User: Which surface of the self-protective colicin-like immunity protein from Dyadobacter does this minibinder cover?

Target: MVSNLKAQTDNLFQELITLLTAESKFDSYNSQFLQYVQEKHHFIQQNTDEAEVLEAIRGINRYSDEFSFTDINTKKIKVTIDNLYNLANRS

Starting binder: MTPEERLARFVRQKKERLLRELRERGAEIVGAETAARLIRVVERLADGGEASELSDEDLRALVRYGARSGPRNRHIRLYAEAILRARQ

A model of the two together, with the target as the first chain:
Amino acid sequence: MVSNLKAQTDNLFQELITLLTAESKFDSYNSQFLQYVQEKHHFIQQNTDEAEVLEAIRGINRYSDEFSFTDINTKKIKVTIDNLYNLANRS
Amino acid sequence: MTPEERLARFVRQKKERLLRELRERGAEIVGAETAARLIRVVERLADGGEASELSDEDLRALVRYGARSGPRNRHIRLYAEAILRARQ
């Protein structure tokens, strides 16, 4: 249960990072969002409490609105961020 | 990807938010005349217009709006500045 939730969260972060790595090659300004997501992923992995995890994911959601993505990936990025938020908010 | 393409993509993807902001707060942020100009710019780009066709005055208005309207629009400023620099 708890370990499954942590694994699901980690999988979603890895998916988002993969998508943003590709997007940074199309628009280098997106590397700022990639770096932010990587930093928050690392922060969460260091046993941050549940409220801090939710705040980190809320930060990702807010910051994402500062960026635009290719038509190829924009929907999947939005869905992945929504899934992270929903997963964190259910615990 | 060119700054023109990035600006048009950004505006297209953020069209509804940008129009709402400009209608509600635009006159306060950049003045009524500039806000009205920017509504037309956003509509034109979102309707398929190319950013390469924007005047220097349009681009300068985008720079001012991007600089004054908060962090959500900072890439508007950066892209519009890049286009202006390339024209010099």

Model: It covers an acidic and aromatic patch, formed mainly by target D27, Y29 and the stretch from D65 to F69. Binder helices 1 and 4 supply most of the contacts. The structures and binding effects described here come from a model, so experiments might show something different.

User: With the starting binder as parent, what do the replacements R9F and F10K do?

Model: In helix 1, R9 pairs with target D27, hydrogen-bonds to S68 and touches F69, while F10 lies against target E66, F67 and S68. Computed binding goes down sharply. The mutant has no reliable placement, perhaps because a salt bridge and aromatic packing disappear together.

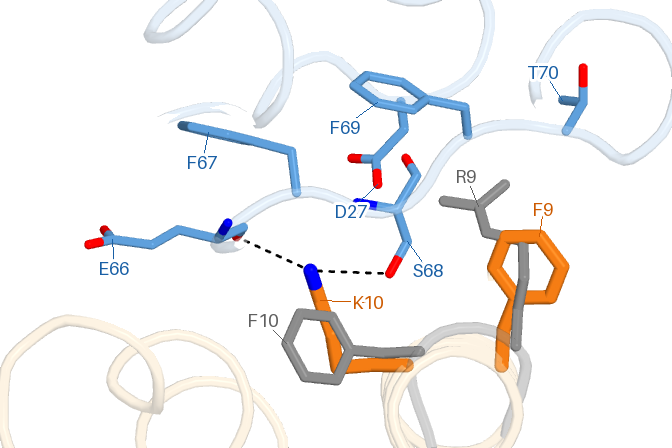
R9F and F10K near target D27 and E66 to T70, with old side chains gray, new ones orange and target residues blue. Here and below, any dashes link polar atoms that lie close in one sampled model; a bond that most other predictions lack is treated as absent in the text.

User: What about K14N with Y79V?

Model: K14, in helix 1, forms a salt bridge with target D65 and hydrogen-bonds to the backbone of D65 and F67. Y79, in helix 4, bonds to target D27 and rests on Y29. This is a far poorer predicted binder, with an uncertain pose. Asparagine probably lacks the reach and charge to replace lysine.

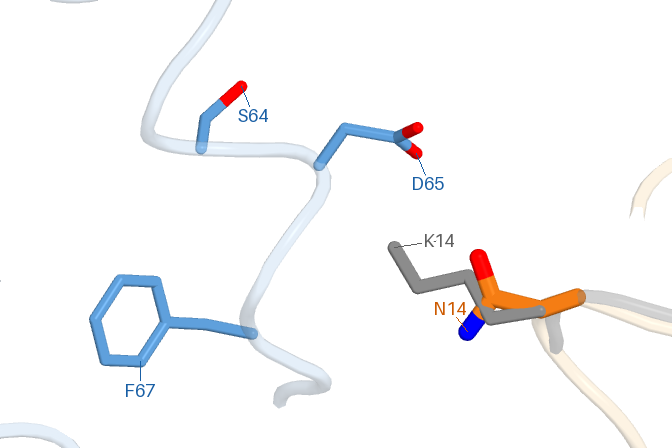
K14N laid onto the parent's pose, beside target S64, D65 and F67.

User: And P71E with R74M?

Model: Loop residue P71 grazes target E66, and R74 in helix 4 pairs with E66 and hydrogen-bonds to target Q32. The combination is predicted to impair binding. No dependable pose emerges, but losing a positive charge and adding a negative one near E66 is plausibly unfavorable.

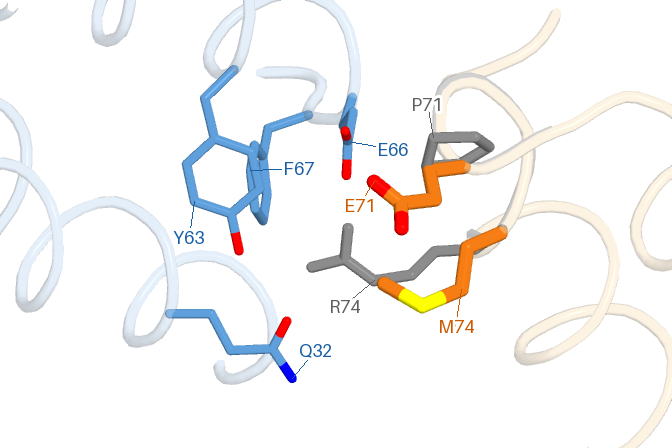
R74M and P71E near target Q32 and E66.

User: How do F10W and P71R fare?

Model: F10 covers target E66 to S68, and P71 only brushes E66. Computed binding goes up, and this mutant becomes the parent. W10 hydrogen-bonds to the backbone of target E66, while R71 forms a salt bridge with its side chain. Either could explain the gain.

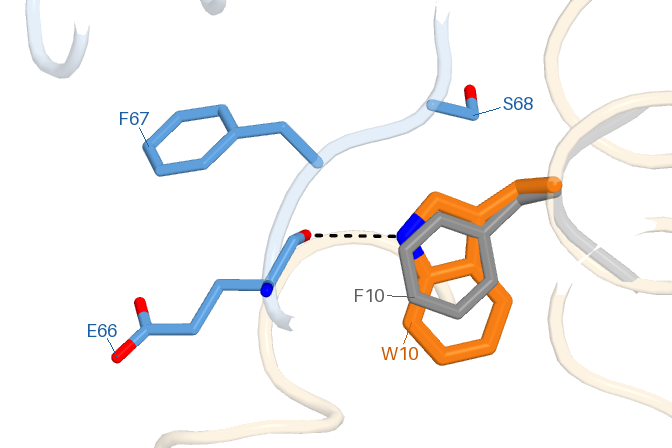
F10W against target E66, F67 and S68.

User: What happens with W10T, Q13V and K14Q?

Model: These helix 1 residues all hydrogen-bond to target backbone: W10 at E66, Q13 at F69, and K14 at D65 and F67. The replacements are predicted to destabilize the complex greatly. Its arrangement becomes uncertain, possibly because the shorter side chains cannot maintain that row of bonds.

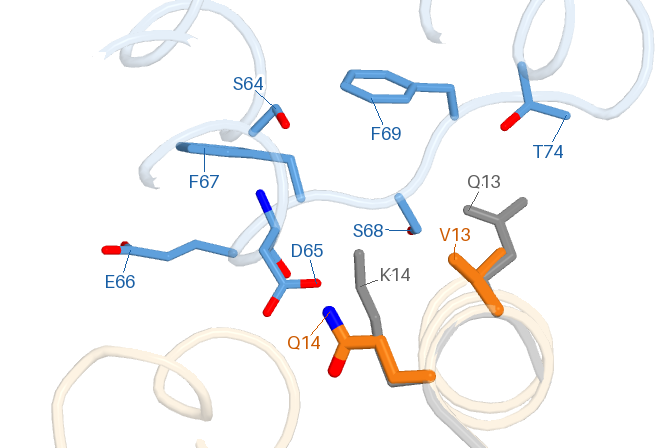
Q13V and K14Q overlaid on the parent's pose, along target S64 to F69.

User: And R17A, H75E and L78V?

Model: R17, in helix 1, pairs with target D65. In helix 4, H75 touches target Y29, E66 and F67 and bonds to the E66 backbone, while L78 leans on Y29. The mutant is far inferior by the score and cannot be placed reliably. Glutamate may be repelled by target E66, and the smaller residues probably give up contact.

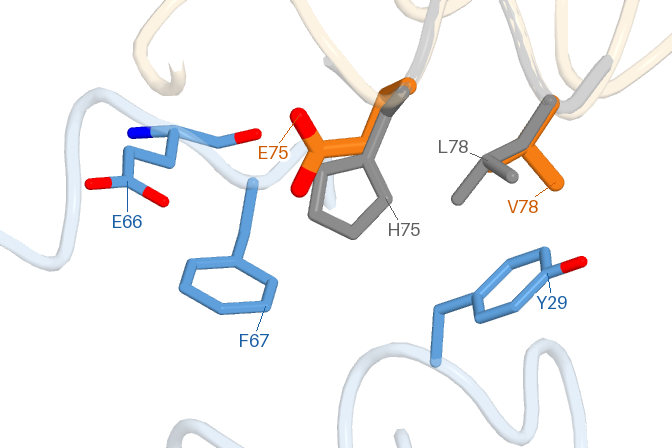
H75E and L78V on the parent's pose, near target Y29, E66 and F67.

User: What do M1Q, R6K and H75I do?

Model: M1, at the binder's tip, grazes target F26. R6, in helix 1, bonds to the F26 backbone and pairs with target D27, and H75 sits against target Y29, E66 and F67. Computed binding is essentially unchanged, so the parent stays. Q1 makes no lasting contact, K6 keeps the salt bridge, and I75 touches both rings. The lost backbone bonds seem dispensable here, or are compensated.

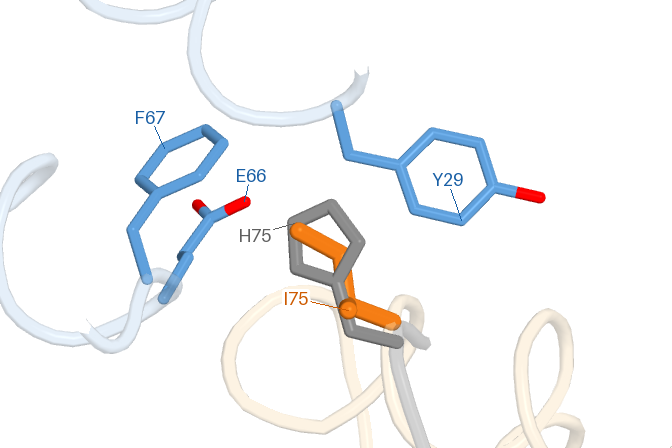
H75I beside target Y29, E66 and F67.

User: What about M1V with W10F?

Model: M1 skims target F26, while W10 bonds to the target E66 backbone and touches S68. This is a poorer predicted binder. V1 still skims F26, and F10 meets target F67 and S68 without the hydrogen bond. That loss may matter, as may binder R6 losing its bond to F26.

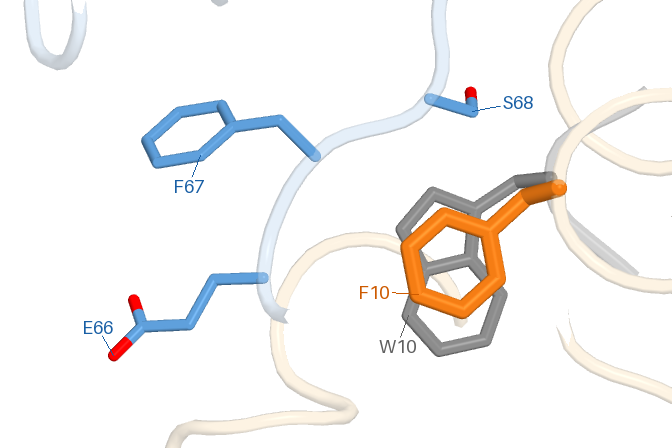
W10F next to target E66, F67 and S68.

User: And R17M, R72L and L78A?

Model: R17 pairs with target D65, loop residue R72 lightly touches target D65 and E66, and L78 rests on target Y29. Computed binding drops steeply, leaving no trustworthy pose. Less positive charge near the acids and less cover for the tyrosine are both plausible causes.

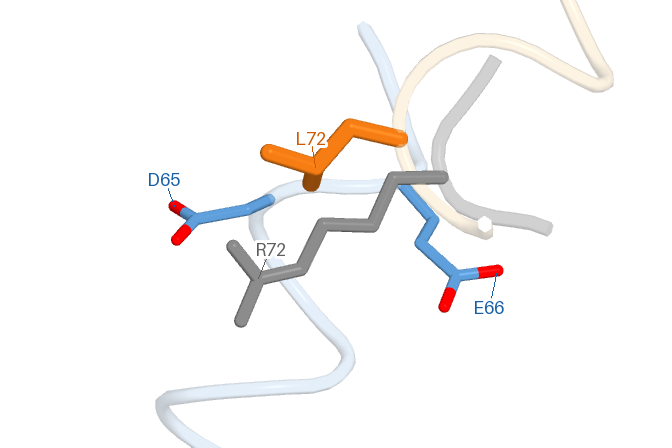
R72L near target D65 and E66.

User: How do W10Y, R17K and H75L compare?

Model: W10 and H75 both bond to the backbone of target E66, and R17 pairs with target D65. The mutant is inferior by the score. Y10 touches target S68, K17 retains the salt bridge, and L75 meets target Y29 and F67. Losing both bonds to E66 may outweigh a new salt bridge from binder R12 to target D71.

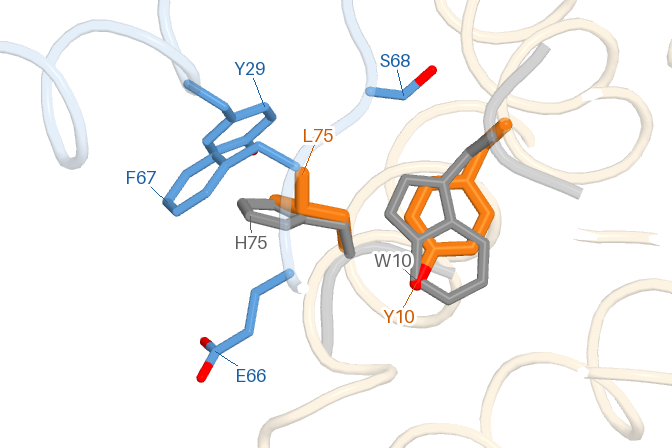
H75L and W10Y with target Y29, E66, F67 and S68.

User: What comes of Q13L and K14Y?

Model: Q13 lies on target S68 and bonds to the F69 backbone, while K14 holds target D65 and the F67 backbone. The pair is predicted to impair binding severely. The pose is unresolved, but leucine's side chain cannot hydrogen-bond and tyrosine has no charge, which likely suits this polar stretch badly.

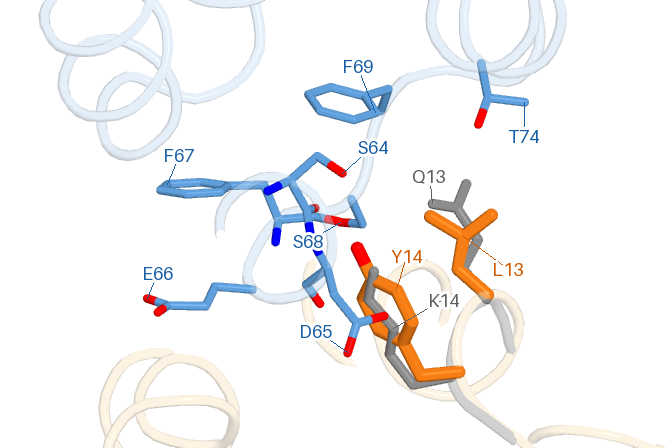
K14Y and Q13L superimposed on the parent's pose, along target S64 to F69.

User: And W10F, R68K and Y79D?

Model: W10 bonds to the target E66 backbone, binder R68 in helix 3 has no stable contact, and Y79 touches target D27 and Y29. This set is predicted to stabilize the complex and is carried forward. F10 spans target E66 to S68, K68 stays free, and both D79 and binder R6 hydrogen-bond to target Y29. Since W10F appeared earlier in a poorer mutant, the bonds around Y29 are the likelier explanation, though no replacement is isolated.

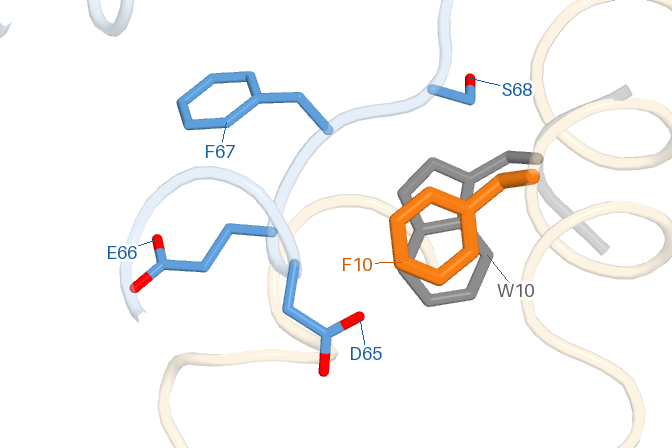
W10F alongside target D65 to S68.

User: What do Q13N and D79L do to this parent?

Model: Q13 contacts target S68 and the F69 backbone, and D79 bonds to target Y29. The result is a much poorer predicted binder. N13 keeps those contacts and adds a bond to target T74, but L79 and binder R6 both lose hold of Y29. This suggests that the damage lies mainly around position 79.

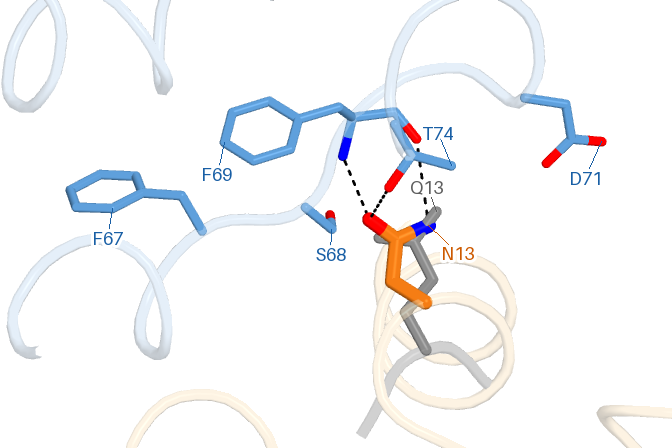
Q13N near target S68, F69 and T74.

User: What about M1L, F10I and R17K?

Model: M1 brushes target F26, F10 covers target E66 to S68, and R17 grips both the side chain and backbone of target D65. Computed binding falls a long way, with no credible pose. Branched isoleucine may fit worse than a flat ring, and lysine may not reproduce arginine's bonding.

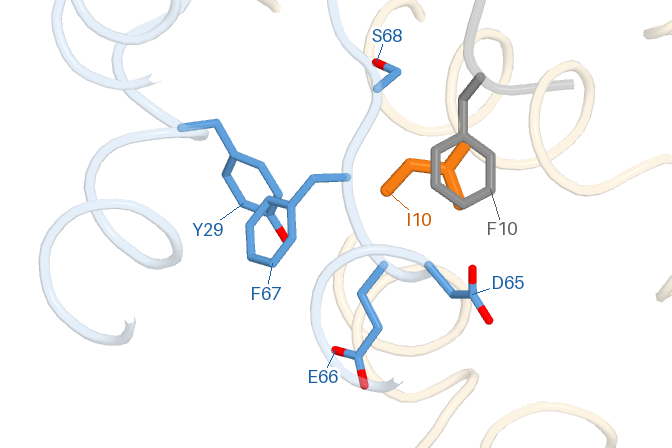
F10I with target Y29 and D65 to S68.

User: And R9Y with R17K?

Model: R9 links target D27, S68 and F69, while R17 holds target D65. These replacements are predicted to destabilize the complex strongly, and the new contacts are uncertain. Tyrosine cannot replace the salt bridge to D27, although R17K may share the blame.

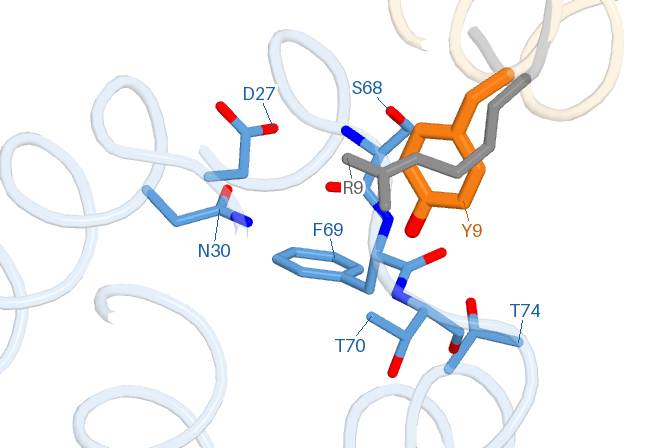
R9Y laid onto the parent's pose, near target D27, S68 and F69.

User: How do R64E and H75F fare?

Model: Binder R64, in helix 3, makes no persistent contact. H75 touches target Y29 and F67 and bonds to the E66 backbone. The mutant is superior by the score and becomes the parent. E64 stays off the target, while F75 gives up the bond and nestles against target Y29, Q32 and F67. A larger, nonpolar ring probably suits these aromatic neighbors, though E64 could contribute indirectly.

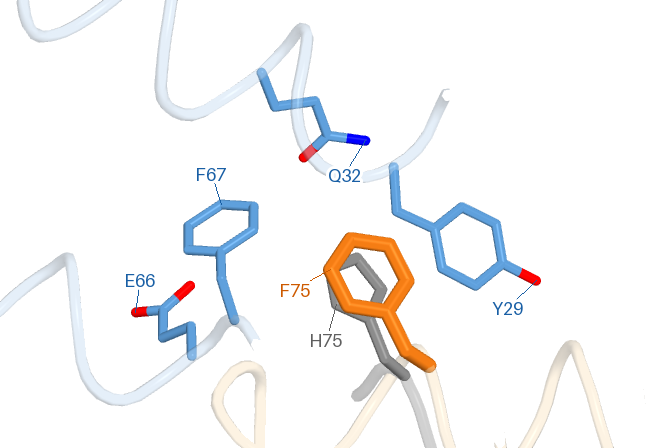
H75F among target Y29, Q32, E66 and F67.

User: What happens with R71K, R72H and F75I?

Model: R71 and R72 pair with target E66 and D65 respectively, and F75 meets target Y29, Q32 and F67. Computed binding goes down. K71 and H72 only graze the acids, and I75 retains just Y29. Lost salt bridges and reduced packing could each be responsible.

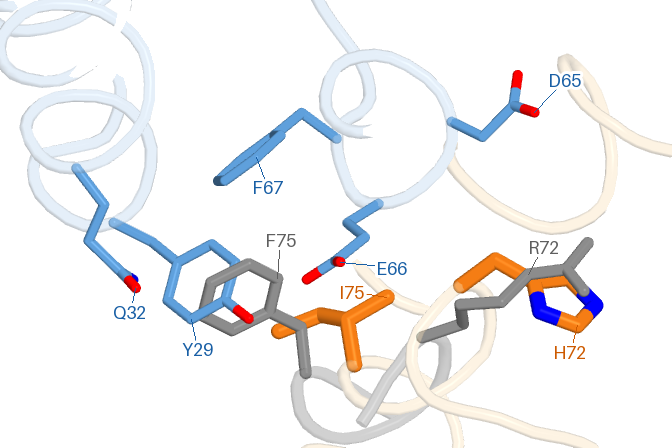
F75I and R72H near target Y29, D65, E66 and F67.

User: And F10W with R12K?

Model: F10 rests on target S68, and R12 in helix 1 pairs with target D71. The changes are predicted to impair binding. W10 regains its bond to the target E66 backbone, but K12 lets go of D71, and bonds from binder R9 to the target S68 backbone and binder Q13 to target T74 vanish. Any benefit of tryptophan seems to depend on its surroundings or to be outweighed here.

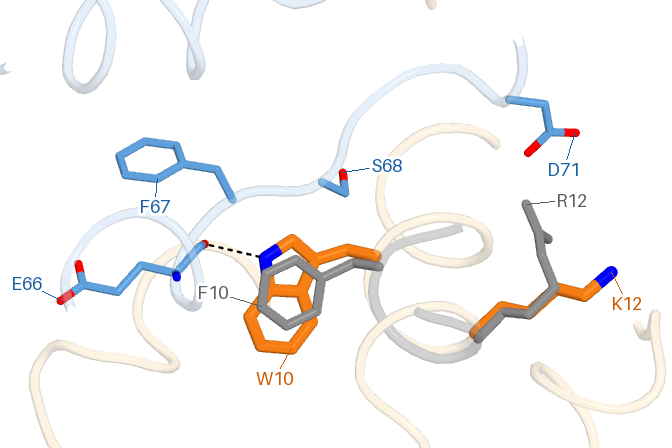
F10W and R12K with target E66, S68 and D71.

User: What about K14A, R74K and F75R?

Model: K14 holds target D65 and F67, R74 bonds to target Q32 and E66, and F75 lies against target Y29, Q32 and F67. By the score, this mutant is far inferior. A14 loses contact, K74 merely skims target Y29, and R75 pairs with target D27 while binder R6 loses that partner. The new salt bridge apparently cannot repay those it costs.

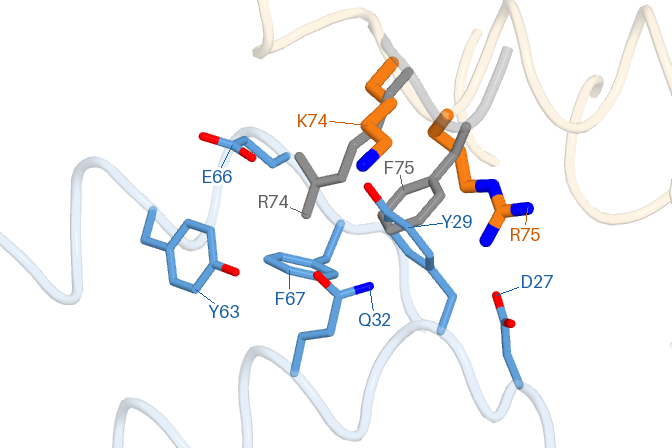
F75R and R74K near target D27, Y29, Q32 and E66.

User: Which design is best overall, and what does this target want?

Model: The best carries R64E, R68K, P71R, H75F and Y79D, and is a far better predicted binder than the start, with a confidently modelled interface.

Final binder: MTPEERLARFVRQKKERLLRELRERGAEIVGAETAARLIRVVERLADGGEASELSDEDLRALVEYGAKSGRRNRFIRLDAEAILRARQ

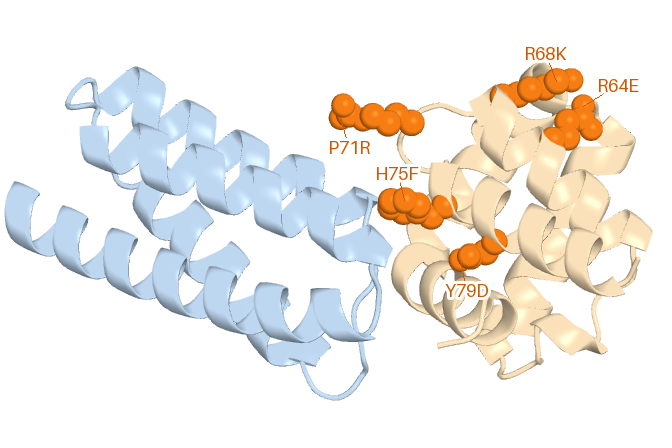
The whole final complex, with the target pale blue, the binder pale orange and side chains that differ from the start as orange spheres.

The predictions favor long, positive side chains facing the target's acids: binder R6 and R9 at D27, R12 at D71, K14, R17 and R72 at D65, and R71 and R74 at E66. Along target E66 to F69, they favor an aromatic ring at binder position 10 and hydrogen-bond donors at 13 and 14. Around target Y29, they favor phenylalanine at binder position 75, leucine at 78 and a hydrogen-bonding aspartate at 79.

They disfavor stripping positive charge from this face, placing acids beside target E66, and making binder positions 13 and 14 hydrophobic. Even lysine is an unreliable substitute for an interface arginine. Because every mutant combines replacements, these preferences for individual positions remain inferences.